The target is a putative N-acetylmannosamine-6-phosphate 2-epimerase from Shouchella clausii.

Target sequence: MHAVLKKMKNKLVVSCQALEEEPLHSSFIMGRMALAAKQGGASGIRANSKEDILEIKSTVDLPVIGIVKRHYPGSDVYITATMTEVDELMEANVDMIAMDATKQKRPKQSLAEMVAAIRNQYPSVALMADVSTLEEAIEADRLGFDCISTTLVGYTAYTAGASASDNDFALLKEMVQAVKAPVIAEGKMNTPALAKCALKAGAHSVVVGGAITRPQQITKTFVEALQ

Starting binder: QRLTDFTGMSLDQAVAYMERRADESGDKKGASAAEKFRAVVSSGNADSDEGQERAKELFREFLRALLDF

Predicted structure:
């Protein structure tokens, strides 16, 4: 087990991201958000882009899971899709790289080719596989990812409408039984109760994003409840 | 591949799903994709091969816009 995963066991990772059209889009603000998450007891940060990650690392001493969201024409994969994004993340000295490990069409190398290239060029960095199905989790484990995450459940066309919490976390439980790598619960873990249930279902740790770090989304839940 | 096979949802189910998710997130790009998708479905253009490819691309655009991790 990679050392970064030991730090995360039974703990919360907070995803600090705000895309260009969001009101909190700013590397400075993402650093402040990461500090707030640390003060609240988070054990790691997930973040998008070299610039945000550099600011976060200058602000907190928590482990950082990095992604780069980049769209390529003709590709359904856009989370750390090529070695270009991997190189950018390594320039920021991330503790872990998260990448799409689904069977969706990629813009350049196959998933297996990318894993081999990363292991050759960056042999020590931890890899997280963002998956949407049990079959994808099993293949990512075989390819040697350090951990498997439910991140893309409900975010691929063939899993649209699904959630990792469906049927009392049945898919998460199946992944935990089928793979050797730690399984991370991420995606729509929108309440403390759901996050706790994910740990009870066998998740190694839980990643929470917008339910902590997107006040426009949080505000909406209160507005909707008052209607 | 038809959109209903691609998503596992009827066209009406897909519209309802996209509008609910866009509303929950507040994401403008997601909301825009959902609106365009409804227009393709409402016009009957989804019956043609061109309309099917347009609807599938809008569904992909929607999913990309709503990722928050």
């Amino acid at each position: 087990m990679h050392a970064v995963l030991k730090k995360m066991k039974n703990k919360l990772v907070v995803s600090c991201q705000a895309l260009e059209e969001e009101p909190l889009h700013s590397s400075f603000i993402m650093g402040r958000m990461a500090l707030a998450a640390k003060q609240g007891g988070a054990s790691g940060i997930r973040a998008n882009s070299k610039e945000d990650i550099l600011e976060i690392k200058s602000t907190v001493d928590l482990p950082v899971i990095g992604i780069v969201k980049r769209h390529y024409p003709g590709s359904d994969v856009y989370i750390t899709a090529t070695m270009t994004e991997v190189d950018e993340l390594m320039e920021a000295n991330v503790d872990m790289i998260a990448m799409d490990a689904t069977k969706q069409k990629r813009p350049k190398q196959s998933l297996a080719e990318m894993v081999a290239a990363i292991r050759n060029q960056y042999p020590s960095v931890a890899l997280m596989a963002d998956v949407s199905t049990l079959e994808e989790a099993i293949e990512a484990d075989r390819l040697g990812f350090d951990c498997i995450s439910t991140t893309l459940v409900g975010y691929t066309a063939y899993t649209a409408g699904a959630s990792a919490s469906d049927n009392d976390f049945a898919l998460l439980k199946e992944m935990v039984q089928a793979v050797k790598a730690p399984v991370i619960a991420e995606g729509k873990m929108n309440t403390p109760a759901l996050a706790k249930c994910a740990l009870k279902a066998g998740a190694h740790s839980v990643v929470v994003g917008g339910a902590i770090t997107r006040p426009q989304q949080i505000t909406k839940t209160f507005v909707e409840a008052l209607q | 591949q038809r959109l209903t096979d691609f998503t596992g949802m009827s066209l009406d189910q897909a519209v309802a799903y996209m509008e609910r998710r866009a509303d929950e997130s507040g994401d403008k790009k997601g909301a825009s994709a959902a609106e365009k998708f409804r227009a393709v479905v409402s016009s009957g253009n989804a019956d043609s091969d061109e309309g099917q490819e347009r609807a599938k691309e809008l569904f992909r655009e929607f999913l990309r816009a709503l990722l928050d991790f």

All structures and changes in binding described here come from computation, not experiment.

## Design 1: Y17L

Q: Binder Y17, in helix 2, lies against target A160 and G161 and hydrogen-bonds to the G161 backbone. What does Y17L do?

A: Predicted stability is essentially unchanged, and the starting binder stays. Leucine touches both residues without the hydrogen bond, suggesting that this bond is dispensable here.

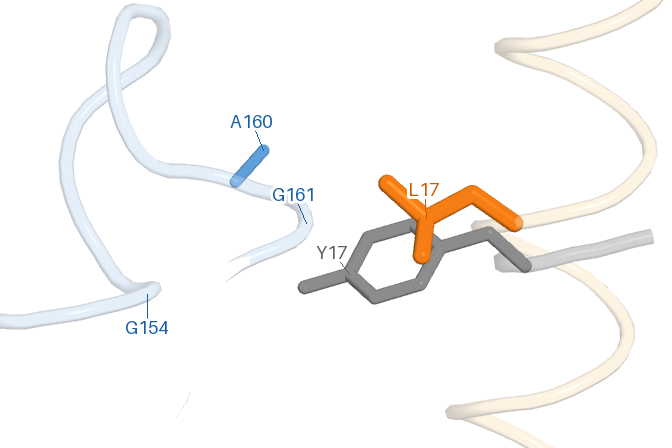
Y17L near target G154, A160 and G161, with the old side chain gray, the new one orange and target residues blue. These views use one predicted model apiece and draw its polar contacts as dashes; some don't hold up in repeat predictions, and the text doesn't count them.

## Design 2: Y17T

Q: What if Y17T puts a smaller, polar residue at the same contact with target A160 and G161?

A: The edit is predicted to stabilize the complex and is kept. Threonine only grazes that pair, while binder D23 no longer sits near target E224. Reduced charge repulsion may explain the gain.

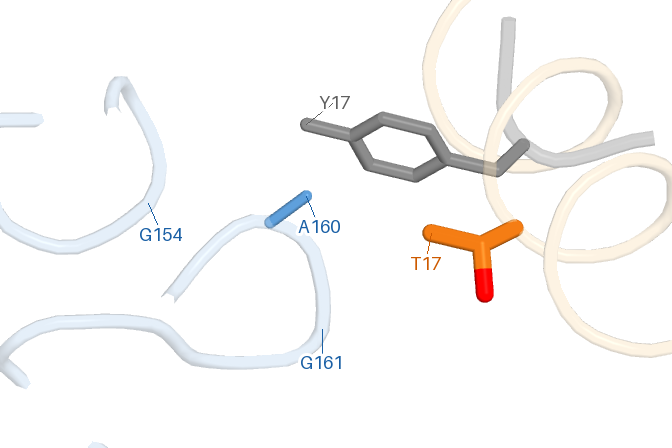
Y17T beside target G154, A160 and G161.

## Design 3: R64N

Q: Binder R64, in helix 4, rests against target H71 and Y78. How does R64N fare?

A: It is computed to be unfavorable and is dropped. Asparagine still touches both rings, but binder F69 loses its backbone hydrogen bond to target K69 and its contacts with target T151 and E186. The cost may lie in this shifted tail.

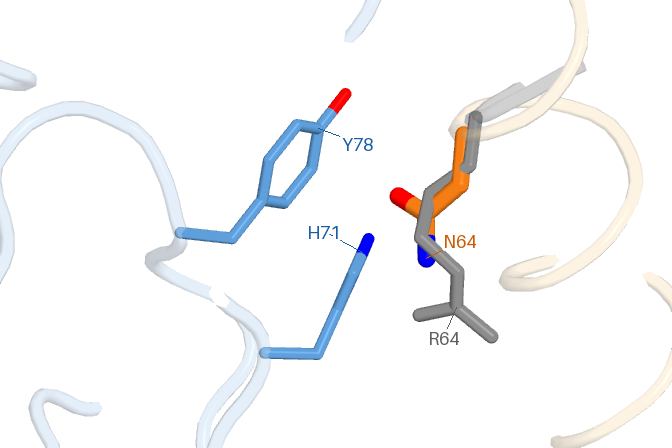
R64N with target H71 and Y78.

## Design 4: R21E

Q: Binder R21, in helix 2, hydrogen-bonds to the backbones of target G154 and A160 but sits near the target's positive K188. What follows from R21E?

A: The reversal is computed to be neutral and is not kept. Glutamate forms a salt bridge with K188, which perhaps only offsets the lost hydrogen bonds.

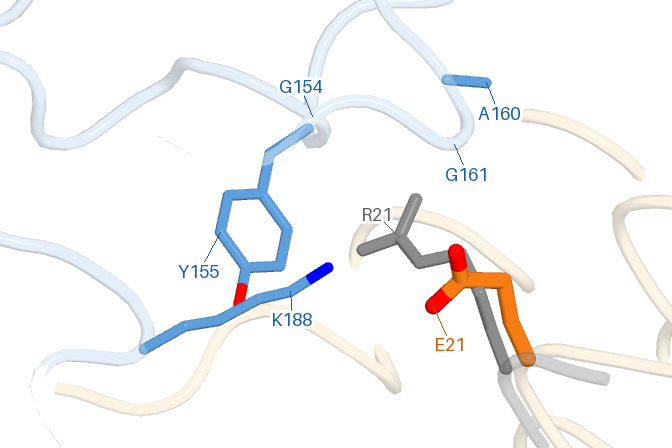
R21E among target G154, Y155, A160 and K188.

## Design 5: R60Q

Q: Binder R60, in helix 4, makes a salt bridge with target D76. What happens when R60Q removes the charge?

A: A slight stabilization is predicted, making this the best design so far. Glutamine still touches D76 and hydrogen-bonds to it, so a neutral partner seems sufficient for this carboxylate.

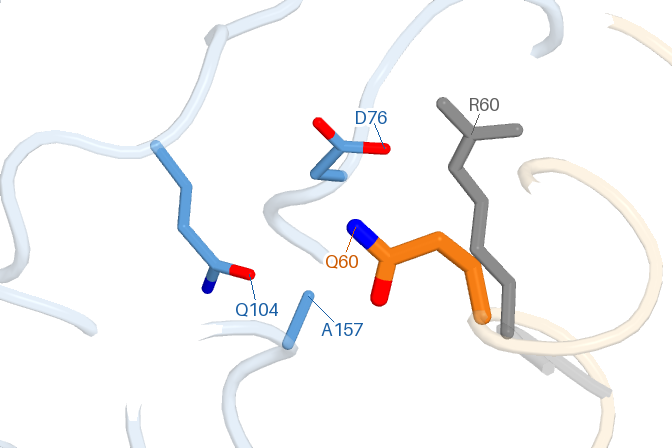
R60Q with target D76, Q104 and A157.

## Design 6: L67Y

Q: L67, in the binder's tail loop, contacts target I79 and Y155. What is the effect of L67Y?

A: Computed stability hardly moves, so leucine stays. Tyrosine additionally reaches target K69, Y78, T151 and L152. The site appears to accept a larger side chain without rewarding bulk alone.

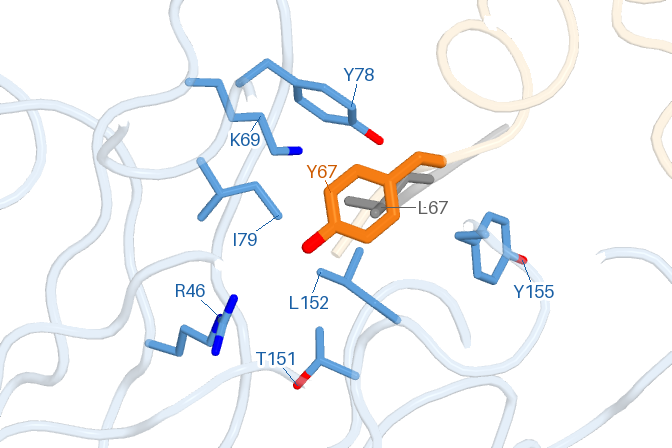
L67Y among target K69, Y78, I79, T151, L152 and Y155.

## Design 7: F6V, T7Q and R21D

Q: In binder helix 1, F6 contacts target A157, and T7 brushes target A157 and Y158. Binder R21 bonds to the target backbone at G154 and A160. What do F6V, T7Q and R21D do together?

A: They are predicted to destabilize the complex greatly and are discarded. The binder's modelled placement is too uncertain to read contacts from, and no single edit can be blamed.

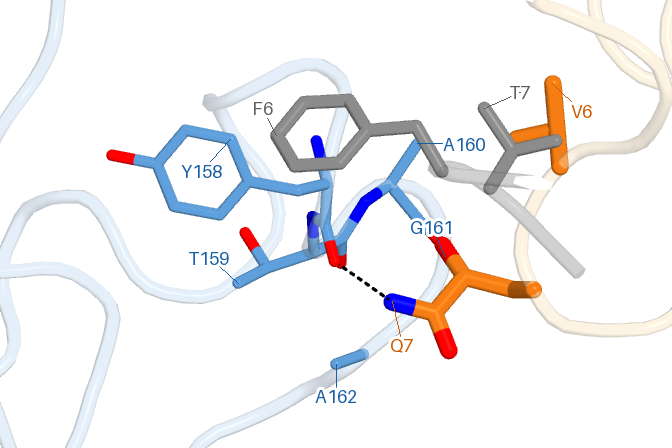
T7Q and F6V near target Y158, T159, A160 and G161, with the old binder overlaid on the new pose.

## Design 8: L66E

Q: Binder L66, in helix 4, makes only glancing contact with target Y155. Does L66E matter?

A: It leaves predicted stability about level and is set aside. Glutamate sits more fully against Y155. Elsewhere, a hydrogen bond to target H71 appears and one to target D76 disappears, so the changes may cancel.

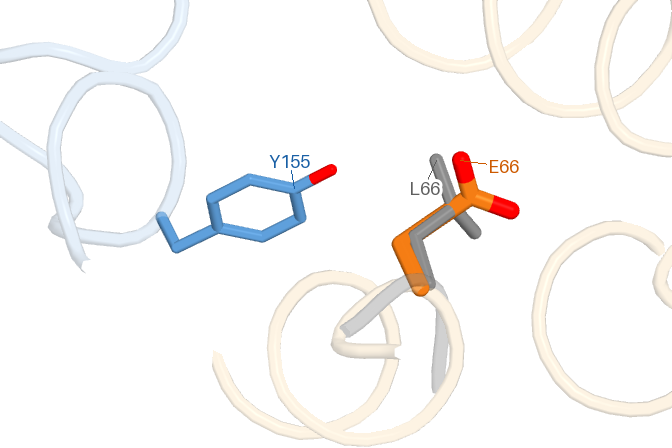
L66E beside target Y155.

## Design 9: R21E

Q: With Q60 now in the binder, its R21 still bonds to target G154 and A160. How does R21E fare in this setting?

A: It is predicted to destabilize the complex, so arginine remains. A salt bridge to target K188 again replaces the backbone bonds, and binder Q60 loses its packing against target D76. The contacts do not clearly explain the difference from design 4.

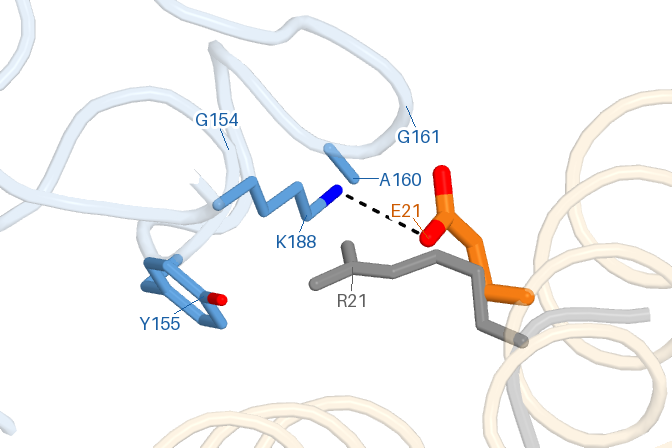
R21E near target G154, Y155, A160 and K188.

## Design 10: F6I

Q: Binder F6 rests on target A157. What comes of exchanging its ring for a branched chain with F6I?

A: The exchange is computed to be favorable and is carried forward. Isoleucine keeps the contact and may fit the small alanine more comfortably, though the contacts alone do not establish why.

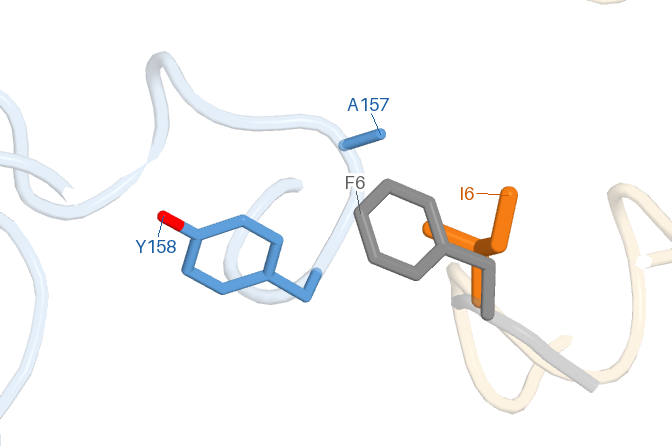
F6I with target A157 and Y158.

## Design 11: T17Y and D27S

Q: Binder T17 skims target A160, while D27, in a binder loop, has no lasting target contact. What do T17Y and D27S do?

A: The pair is predicted to stabilize the complex, and both are kept. Tyrosine regains its packing and its bond to the target G161 backbone, while serine hydrogen-bonds to target E21. Removing an acid near that glutamate plausibly helps, especially as threonine earlier outdid tyrosine, but D27S is never tested alone.

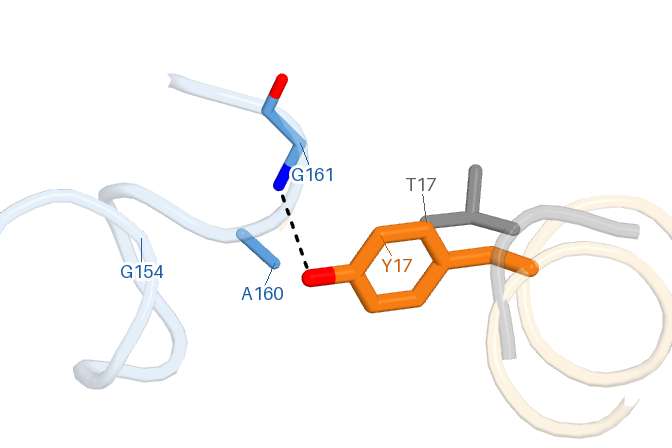
T17Y beside target G154, A160 and G161.

## Design 12: D68Q

Q: D68, in the binder's tail, meets target R214 through packing, a salt bridge and a backbone hydrogen bond. What does D68Q change?

A: Predicted stability stays about the same, and the edit is not adopted. Glutamine gives up only the salt bridge, and a new hydrogen bond to target Q217 may compensate.

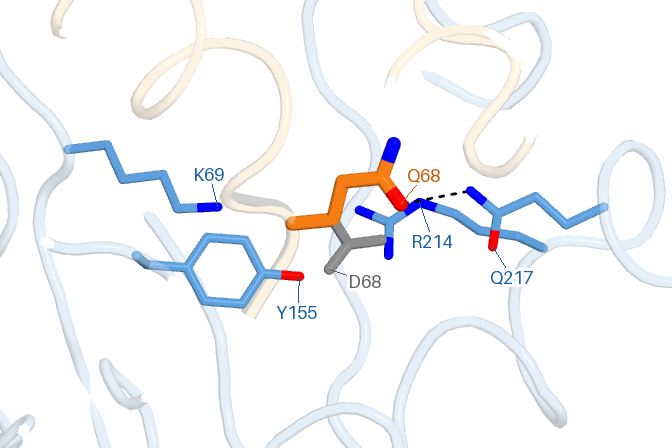
D68Q with target K69, Y155, R214 and Q217.

## Design 13: L66Q, L67M and D68Q

Q: Binder L66 grazes target Y155, binder L67 contacts target I79, L152 and Y155, and binder D68 pairs with target R214. How do L66Q, L67M and D68Q fare together?

A: The combination is computed to be favorable and becomes the best design so far. Q66 settles against target Y155, M67 adds target Y78, and Q68 bonds to target Q217. Binder D23 also gains a salt bridge with target K220. Flexible methionine may suit this hydrophobic patch. D68Q alone is neutral, so the gain seems to need at least one of the other edits.

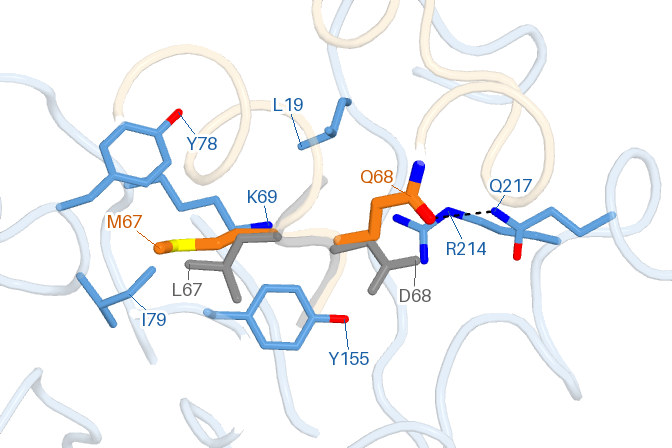
L67M and D68Q among target Y78, I79, Y155, R214 and Q217.

## Design 14: R21E and S42A

Q: Binder R21 now hydrogen-bonds to target G154 and Y155, while S42, in binder helix 3, makes no consistent target contact. What about R21E with S42A?

A: No appreciable change is predicted, and neither is kept. Alanine stays off the interface, and glutamate's salt bridge to target K188 may merely replace what arginine supplies.

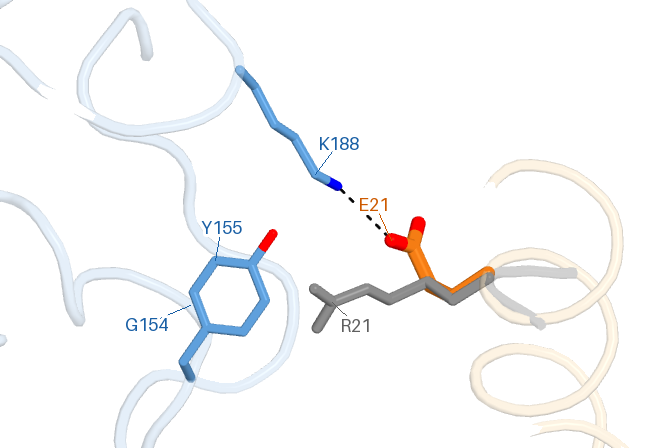
R21E with target G154, Y155 and K188.

## Design 15: R21E, D23K and S25D

Q: In binder helix 2, R21 bonds to target G154 and Y155, D23 pairs with target K220, and S25 makes a backbone hydrogen bond with target Q217. What results from R21E, D23K and S25D?

A: The set is computed to be slightly unfavorable and is dropped. A salt bridge forms with target K188, but the one with K220 and the bond to Q217 vanish. These and other lost hydrogen bonds may outweigh the gain, though the edits cannot be separated.

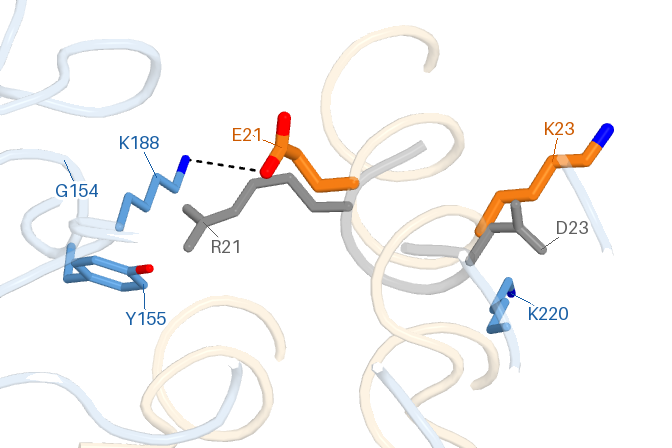
R21E and D23K near target G154, Y155, K188 and K220.

## What the target wants

Design 13 is the best overall, with a complex predicted to be far more stable than the starting one. It carries F6I, D27S, R60Q, L66Q, L67M and D68Q.

Final binder: QRLTDITGMSLDQAVAYMERRADESGSKKGASAAEKFRAVVSSGNADSDEGQERAKELFQEFLRAQMQF

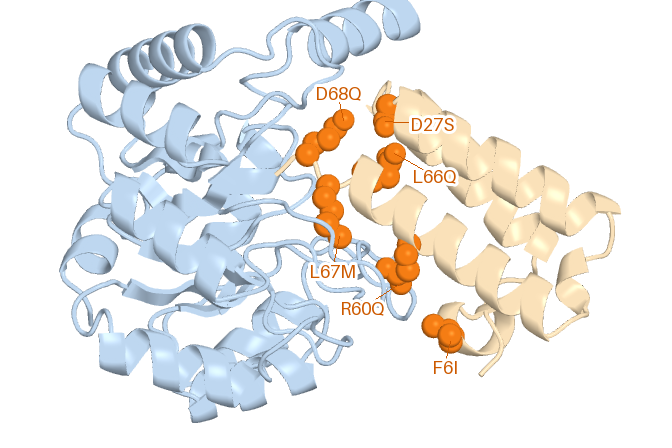
The final complex, with the target pale blue, the binder pale orange and side chains that differ from the start as orange spheres.

The predictions favor hydrophobic binder residues around the target's Y155 loop. M67 and F69 cover target I79, L152 and Y155, while binder I6, F59 and L63 meet target A157. Isoleucine is preferred to phenylalanine at binder position 6. Position 17, facing target A160 and G161, accepts tyrosine, leucine or threonine.

Around this patch, the predictions favor neutral polar binder residues: Q60 beside target D76 by a slight margin and, as parts of combined edits, S27 beside target E21, Q66 beside target Y155 and Q68 beside target Q217.

They also favor keeping two binder arginines. R64, against target H71 and Y78, is preferred to asparagine. R21 supplies hydrogen bonds to the Y155 loop, and an acid there is best avoided: despite the nearby target K188, every design carrying one is computed to be neutral or unfavorable.